A methionine at the very start of the target's chain offers both its greasy side chain and its backbone to an antibody loop. The target is a nucleotide excision repair endonuclease from Oceanospirillales, possibly just one domain of it, and the binder is an antibody Fv. All structures here are computed, and every outcome is judged from those models, not from measurement.

Target sequence: MESLEAIKREIESYHQNYRHSDLNPPNVSDIYNLFPKGELGGGENSWPSTWPNNGLPGVYFIFDEDLVLLYVGKAKNLGSRLSSYFKYASDRTCRVKDTSWRVKPHFLLTASVDRFFEAPSLEEYLIEKLQPSHNSIGVRG

Starting design: VH: EVQLVQSGAEVKKPGSSVKVSCKASGYSFRLFLTHWVRQAPGQGLEWIGYIFPYDGETKYAQKFQGRVTLTSDKSTSTAYMELSSLRSEDTAVYYCARGRLFQPIMDVWGQGTTVTVSS VL: DIQMTQSPSSLSASVGDRVTITCRASEHISGYLSWYQQKPGKVPKLLIYNANNLQEGVPSRFSGSGSGTDFTLTISSLQPEDVATYYCQHNYLGSYTFGQGTRLEIK

Here is the predicted structure of the unmutated complex.
């Protein structure tokens, strides 16, 4: 809960302090499970169901199996970006494409913004406030 | 199918405690909040609190702080609400509801458990 | 805890009327607000979340608006099946509070 509570607090603070009051809050998704045990294709918000905020601009959060935040990133299209990390294996389970992860990704969530130009600002704010372990090691190529 | 099924009705004396169960199915119970909400006869909805079963984190409405305890059992996907020092004004239908972590939303509700407090 | 005040407490309207229900928060909650419908003898049902997002399966005659402290639920053309009590509810800073409810009747 510590990482999730911090993410909730900082998104709320960013919205309250830096966004116009007439805008809706960023749309933060439920937790998406990349490795659902025995629930392949049947579970809500889990692999291989549609990515949360698919097609929308925003930020994404990658977690290990203990819900510890590993990485924050941004995208013009959140679905396309997540598909670049996570692919089908031959048995249709999730395969993590990027081998530079020191801790295996297990969960993710996304937060959409109204326009992509907000995403770099929100990403930088969240990286500074949350200090994700993998952002300083350049896991993205 | 996403479902929440609650334990049966309870009749209690003032000063006693009640423990209501809420069994979840059809979703990843440990990754969603479970809220508790009550409704006294003829009255509105009143939020009691939530639990996040993943780590047991709880939040309580100020009115219930000190009298309510929320717990869960991940192995049975069951949430529990225990309310102590019961008074007649605690007579109500008690609901559990699935909540999202980041949205002001309770999208699936249990059928409700009637608790009657009388001498 | 943040207090939520709805008005009116009850109202009666004709089929086809435009109906407006308001909700006021005691503190700024931005758009962290939802609307619920509870028909007699039924459990509550989510209608609107994040102030103006329509929940899947909810008729398009329902809409929400507002930000900050003042929020509105609108039914553009009242139908007989809309007889219910309507509740607003916030989630800001990890607490949840319902308004006292608005009972809607068809005259």

Numbering runs sequentially along each chain, without an antibody numbering scheme. The heavy chain covers the target's N-terminus and neighbouring strands, while the light chain lies along the first helix and the loop after it. Each candidate is made from the reference, the best design so far, and compared with it.

The first candidate carries heavy-chain R100Y+L101I, in CDR-H3. R100 forms a salt bridge with target D30, while L101 rests against target I31 and hydrogen-bonds through its backbone to target K8. Predicted affinity is far lower, and the model cannot place the antibody reliably. Tyrosine cannot supply the charge that paired with D30, and isoleucine's branching may strain the loop, but the two effects cannot be separated.

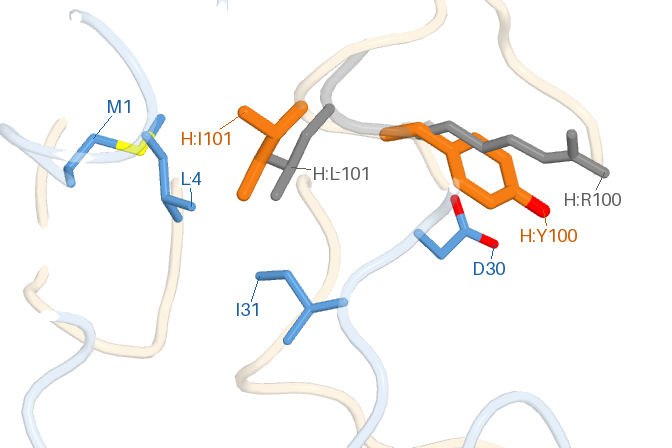
Heavy-chain R100Y+L101I beside target M1, L4, D30 and I31, with old side chains gray, new ones orange and target residues blue. Throughout, dashed lines are the polar contacts of just the one model drawn; the discussion ignores those that don't recur across predictions.

Heavy-chain F52Y adds a hydroxyl to a CDR-H2 ring that touches target M1, L4 and L67. The candidate ranks about level with the reference and is not kept. Tyrosine holds M1 and L4 but lets go of L67, and heavy-chain L31 and L101 lose target I31. A ring of similar size seems to do enough of the same job.

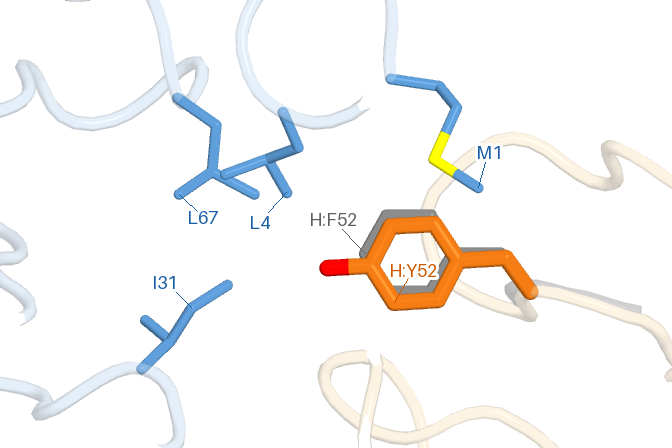
Heavy-chain F52Y with target M1, L4, I31 and L67.

Heavy-chain F102H changes the CDR-H3 residue that nestles among target L4, I7, K8, V28 and L109. The modelled interface deteriorates sharply, leaving no dependable binding arrangement. Those side chains, including the carbon stem of K8, form a greasy pocket between helix and strands, which a smaller, polar ring probably suits poorly.

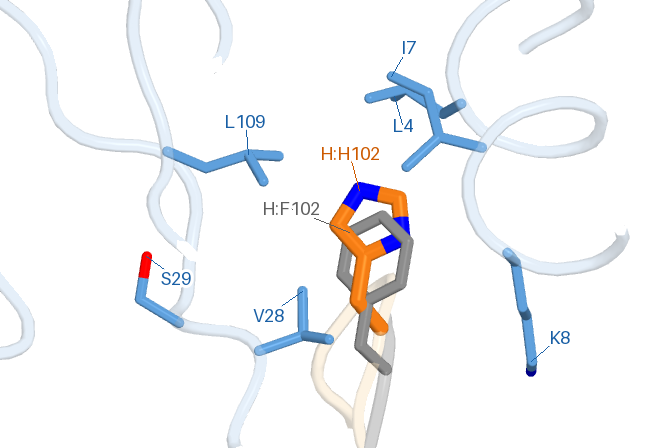
Heavy-chain F102H laid onto the earlier design's pose, near target I7, V28 and L109.

Heavy-chain D55V+F102P pairs another replacement at that pocket with one at D55, which touches target M1 and hydrogen-bonds to its backbone. This is expected to be a much weaker binder, and its position on the target is uncertain. Valine cannot make that hydrogen bond, and proline is short and constrains the loop. Either could contribute.

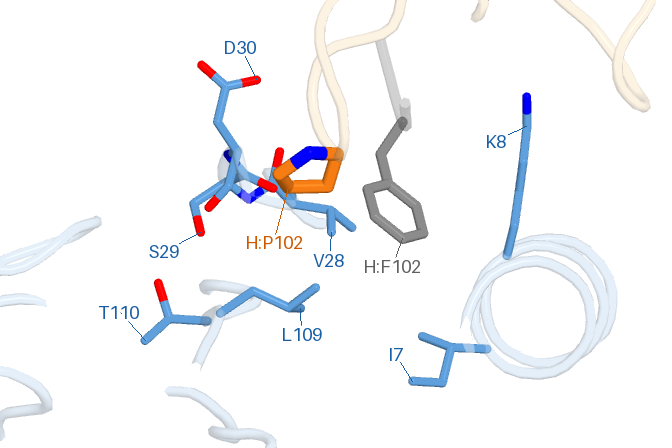
Heavy-chain F102P laid onto the earlier design's pose, near target I7, V28, D30 and L109.

Heavy-chain F102K puts a long, flexible side chain in place of the ring against target I7, V28 and L109. It ranks far lower, again without a trustworthy model of the complex. Lysine has reach, but would likely bury a positive charge among hydrophobic residues and close to target K8.

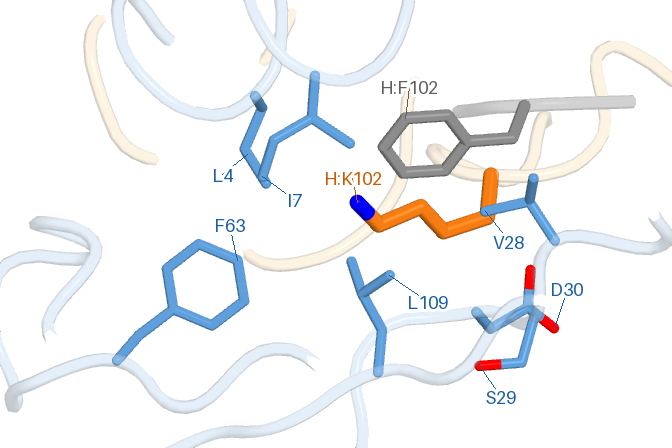
Heavy-chain F102K laid onto the earlier design's pose, near target L4, I7, V28 and L109.

Light-chain H28W+L93Y enlarges two residues that only graze the first helix, H28 at target Q16 and L93 at target E12. Predicted affinity is lower. Tryptophan does lie against Q16, while tyrosine merely brushes that same residue. The contacts do not explain the drop, though large rings may gain little on so polar a surface.

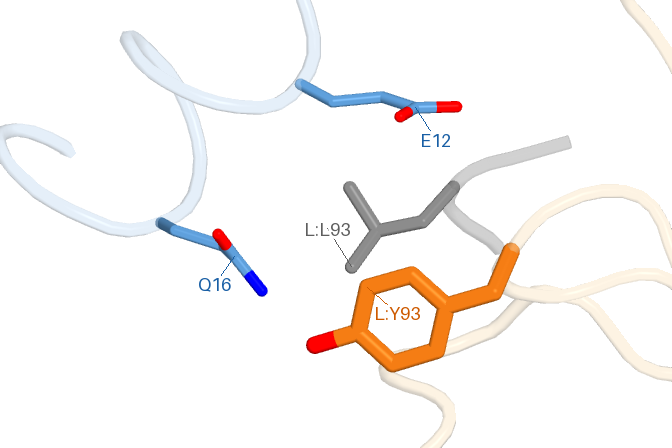
Light-chain L93Y with target E12 and Q16.

With heavy-chain F102S, a small hydroxyl-bearing side chain replaces the ring lodged between the target's helix and strands. The candidate falls far below the reference, and no reliable placement emerges. Serine presumably leaves the pocket empty. Histidine, lysine and serine each fare badly as single replacements, suggesting that this position needs both bulk and hydrophobicity.

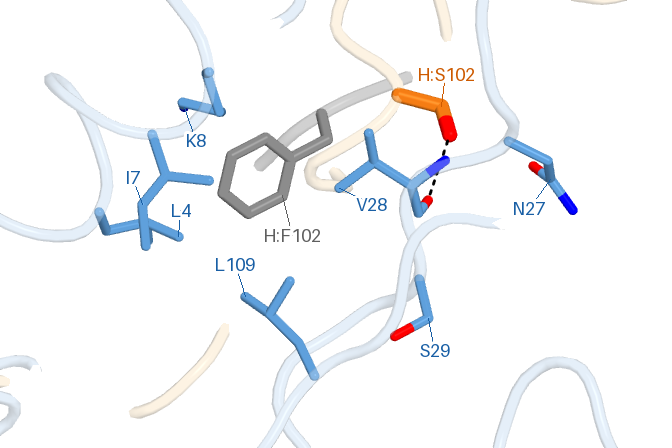
Heavy-chain F102S with target L4, I7, K8, V28 and L109.

In heavy-chain L33V+Q103T, the outgoing L33 just reaches target M1, and Q103 hydrogen-bonds to target N27 and the backbone of V28. The modelled interface is about as good as before, so the reference stays. Threonine keeps the V28 bond but not the N27 one, valine makes no lasting contact, and heavy-chain L101 loses target I31. The lost contacts appear dispensable, at least in this combination.

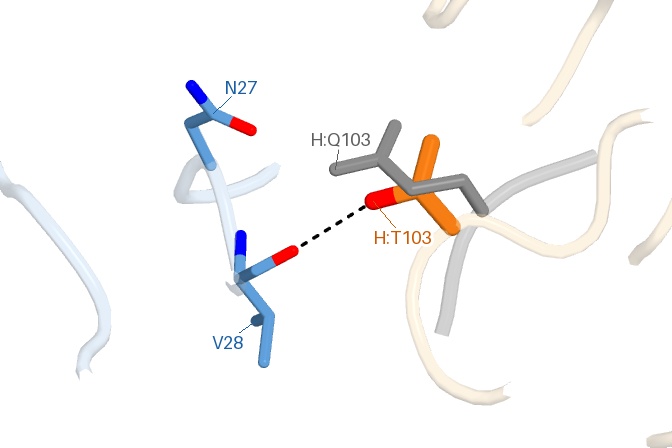
Heavy-chain Q103T with target N27 and V28.

Heavy-chain Y54H changes the CDR-H2 ring that leans on target L67. The modelled interface improves, and this candidate becomes the reference. Histidine leans on the same leucine, so the contacts offer no explanation. Possibly a ring without tyrosine's projecting hydroxyl sits more easily beside the loop holding target E65 and D66.

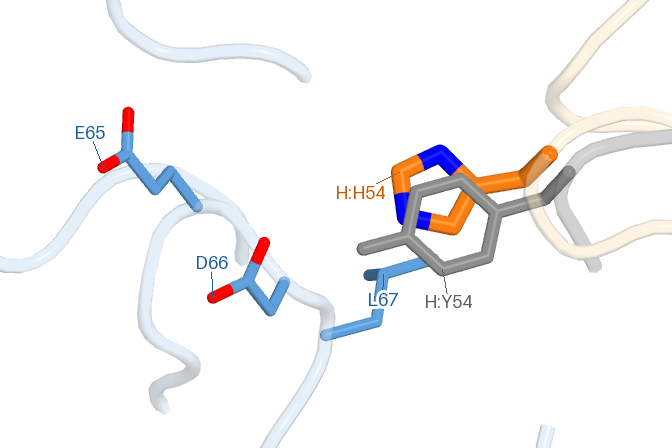
Heavy-chain Y54H with target E65, D66 and L67.

Heavy-chain F32K places a positive charge where a CDR-H1 ring lies against target D30. Predicted affinity is essentially unchanged, and the replacement is dropped. Lysine forms a salt bridge with D30 and a hydrogen bond to target N45. However, heavy-chain R30 loses its salt bridge with target E39, and heavy-chain L101 loses target M1, so gains and losses may cancel.

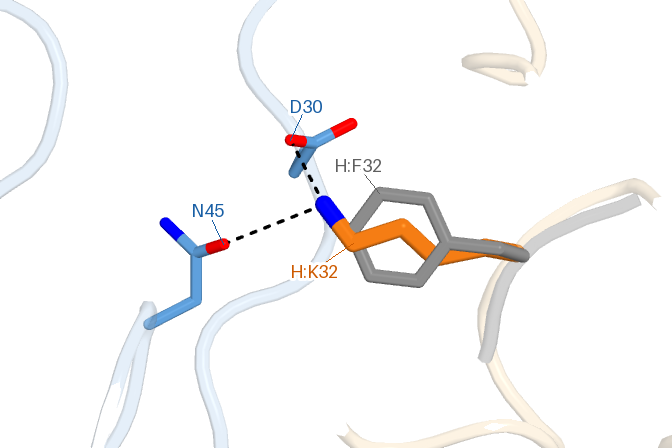
Heavy-chain F32K with target D30 and N45.

Light-chain G94D adds an acidic side chain in CDR-L3, where glycine has no consistent contact with the target. The candidate is expected to be a stronger binder and takes over as the reference. Aspartate forms a salt bridge with target K8, and heavy-chain Y50 now meets target M1. The new charge pair plausibly outweighs repulsion from target E5 nearby.

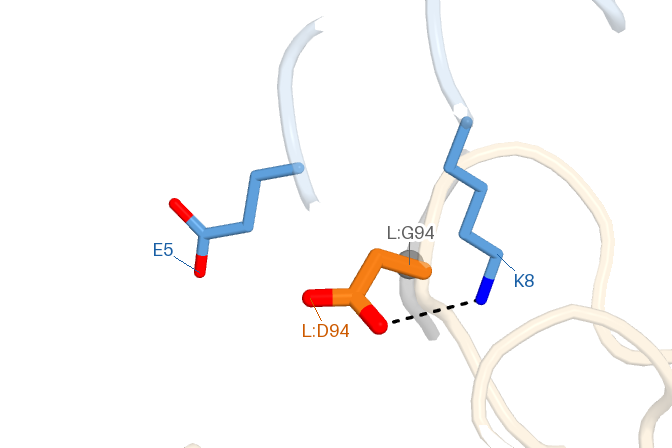
Light-chain G94D with target E5 and K8.

Light-chain N52Y+D94G replaces the CDR-L2 asparagine that hydrogen-bonds to target N24 and removes the aspartate paired with target K8. It ranks lower, so D94 stays. Tyrosine touches N24 without the hydrogen bond, and the K8 salt bridge is gone. Light-chain Y92 gains a bond to target Q16, while light-chain S67 loses one to the backbone of target S21. Undoing G94D could account for the decline, leaving the effect of N52Y unresolved.

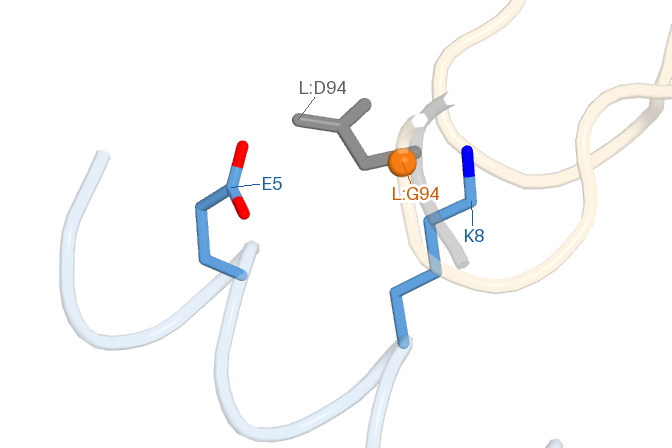
Light-chain D94G with target E5 and K8.

Heavy-chain H54F+E57S alters two CDR-H2 residues: H54 rests on target L67, and E57 touches target M1 while sitting near the like charge of target E5. Predicted affinity is higher, and both replacements enter the reference. Phenylalanine spreads across target D66, L67 and F107, serine keeps M1 without the repulsion, and light-chain N53 gains a hydrogen bond to target N24. Broader packing and charge relief are both plausible causes, and neither is isolated here.

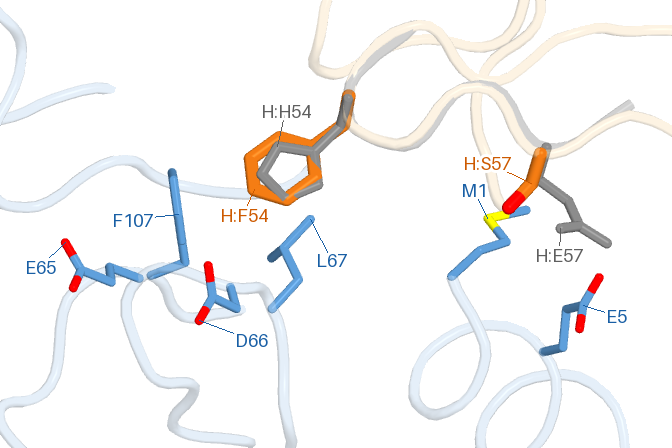
Heavy-chain H54F+E57S with target M1, E5, D66, L67 and F107.

Heavy-chain F52W enlarges the ring that sits against target M1, L4 and L67. The modelled interface deteriorates greatly. Tryptophan keeps those partners, and heavy-chain Q103 bonds to target N27, but heavy-chain D55 and S57 no longer pack against M1, and heavy-chain L101 loses L4. Since tyrosine is tolerated here, the larger double ring probably crowds its neighbours off the target.

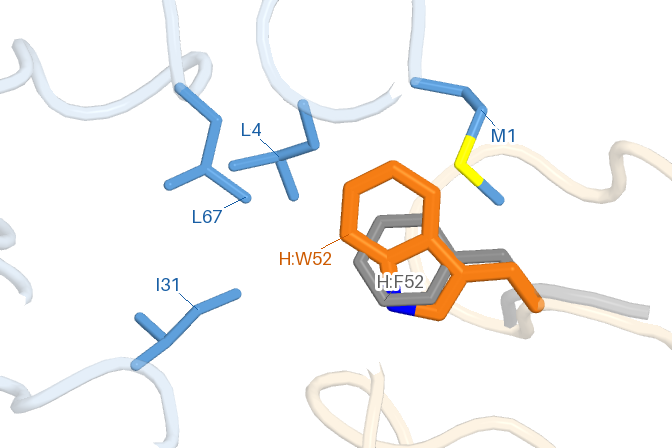
Heavy-chain F52W with target M1, L4, I31 and L67.

Heavy-chain Q103I replaces a glutamine that, in the current reference, only skims target V28. The result is expected to be a weaker binder and is set aside. Isoleucine lightly touches target N27 and V28, and contact with target L4 passes from heavy-chain L101 to F102. Given that threonine was tolerated, this strand edge may prefer a polar neighbour, although the faint contacts make that uncertain.

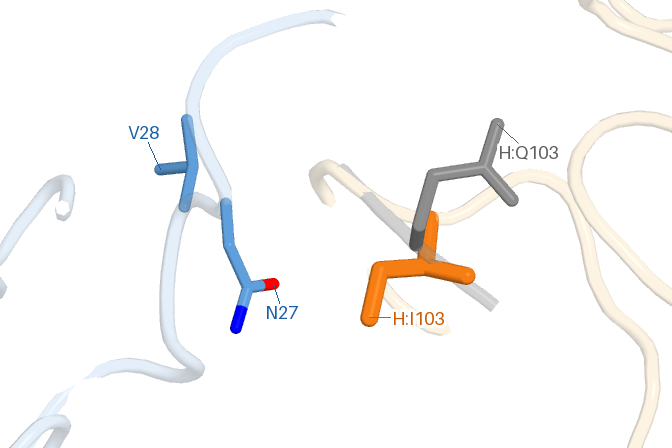
Heavy-chain Q103I with target N27 and V28.

The next candidate combines heavy-chain L101V with light-chain N91S. L101 touches target M1, L4 and I31 and bonds through its backbone to target K8, while N91 is at the fringe of target K8 and E12. The ranking hardly moves, and the reference stands. Valine retains L4 and the backbone bond, and serine grazes only E12. That bond may matter more than leucine's full reach.

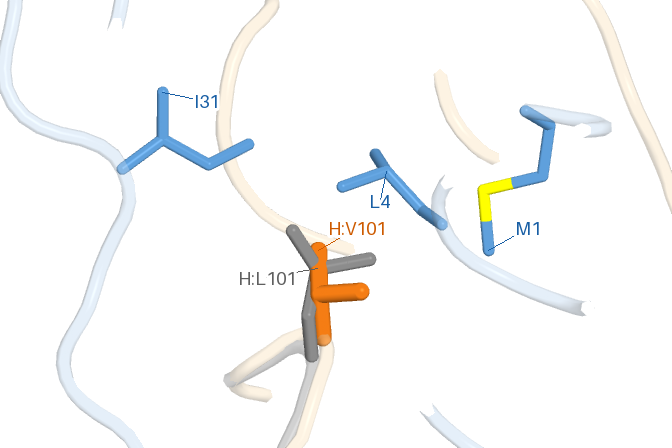
Heavy-chain L101V with target M1, L4 and I31.

Heavy-chain S57D restores a negative charge at a position touching target M1. Predicted affinity stays about the same, and serine is retained. Aspartate keeps the M1 contact and lies near target E5 at no evident cost. This suggests that the H54F+E57S gain owes more to phenylalanine than to charge relief, though aspartate is shorter than the original glutamate and an imperfect test.

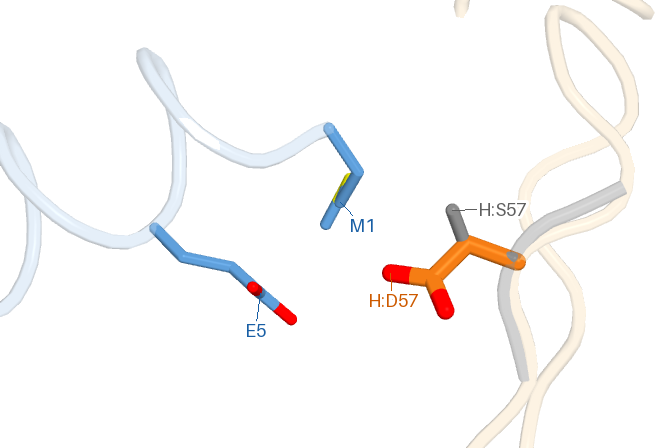
Heavy-chain S57D with target M1 and E5.

The best design overall carries heavy-chain Y54F+E57S and light-chain G94D relative to the start. It ranks far higher than the starting design, and its interface is modelled with confidence.

Final design: VH: EVQLVQSGAEVKKPGSSVKVSCKASGYSFRLFLTHWVRQAPGQGLEWIGYIFPFDGSTKYAQKFQGRVTLTSDKSTSTAYMELSSLRSEDTAVYYCARGRLFQPIMDVWGQGTTVTVSS VL: DIQMTQSPSSLSASVGDRVTITCRASEHISGYLSWYQQKPGKVPKLLIYNANNLQEGVPSRFSGSGSGTDFTLTISSLQPEDVATYYCQHNYLDSYTFGQGTRLEIK

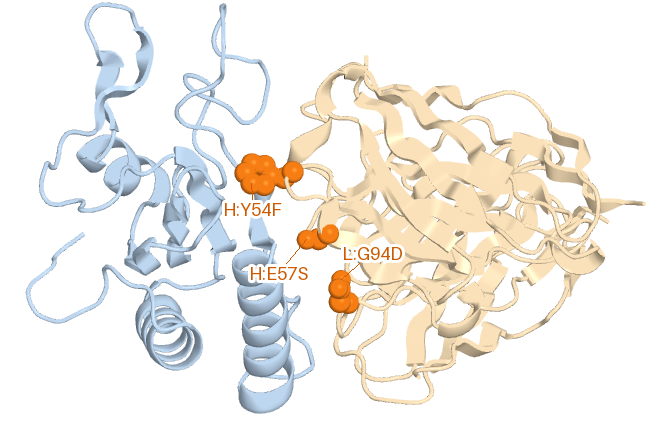
The whole final complex, with the target pale blue, the binder pale orange and side chains that differ from the start as orange spheres.

Against this target, the predictions favor a large hydrophobic ring at heavy-chain 102, filling the pocket of target I7, K8, V28 and L109. They favor phenylalanine at heavy-chain 54, over target L67 and F107, and a single ring at heavy-chain 52, beside target M1 and L4. Target K8 is well served by aspartate at light-chain 94 together with the backbone of heavy-chain 101. Heavy-chain R100 at target D30 and heavy-chain D55 at target M1 are prudent to keep, although neither was replaced alone.

The models leave some latitude at heavy-chain 32 and 57, and allow valine at heavy-chain 101. They argue against small, polar or charged residues at heavy-chain 102, tryptophan at heavy-chain 52, isoleucine at heavy-chain 103, and the pairing of large rings at light-chain 28 and 93. In short, they favor a snug hydrophobic center with complementary charges and hydrogen bonds around its rim.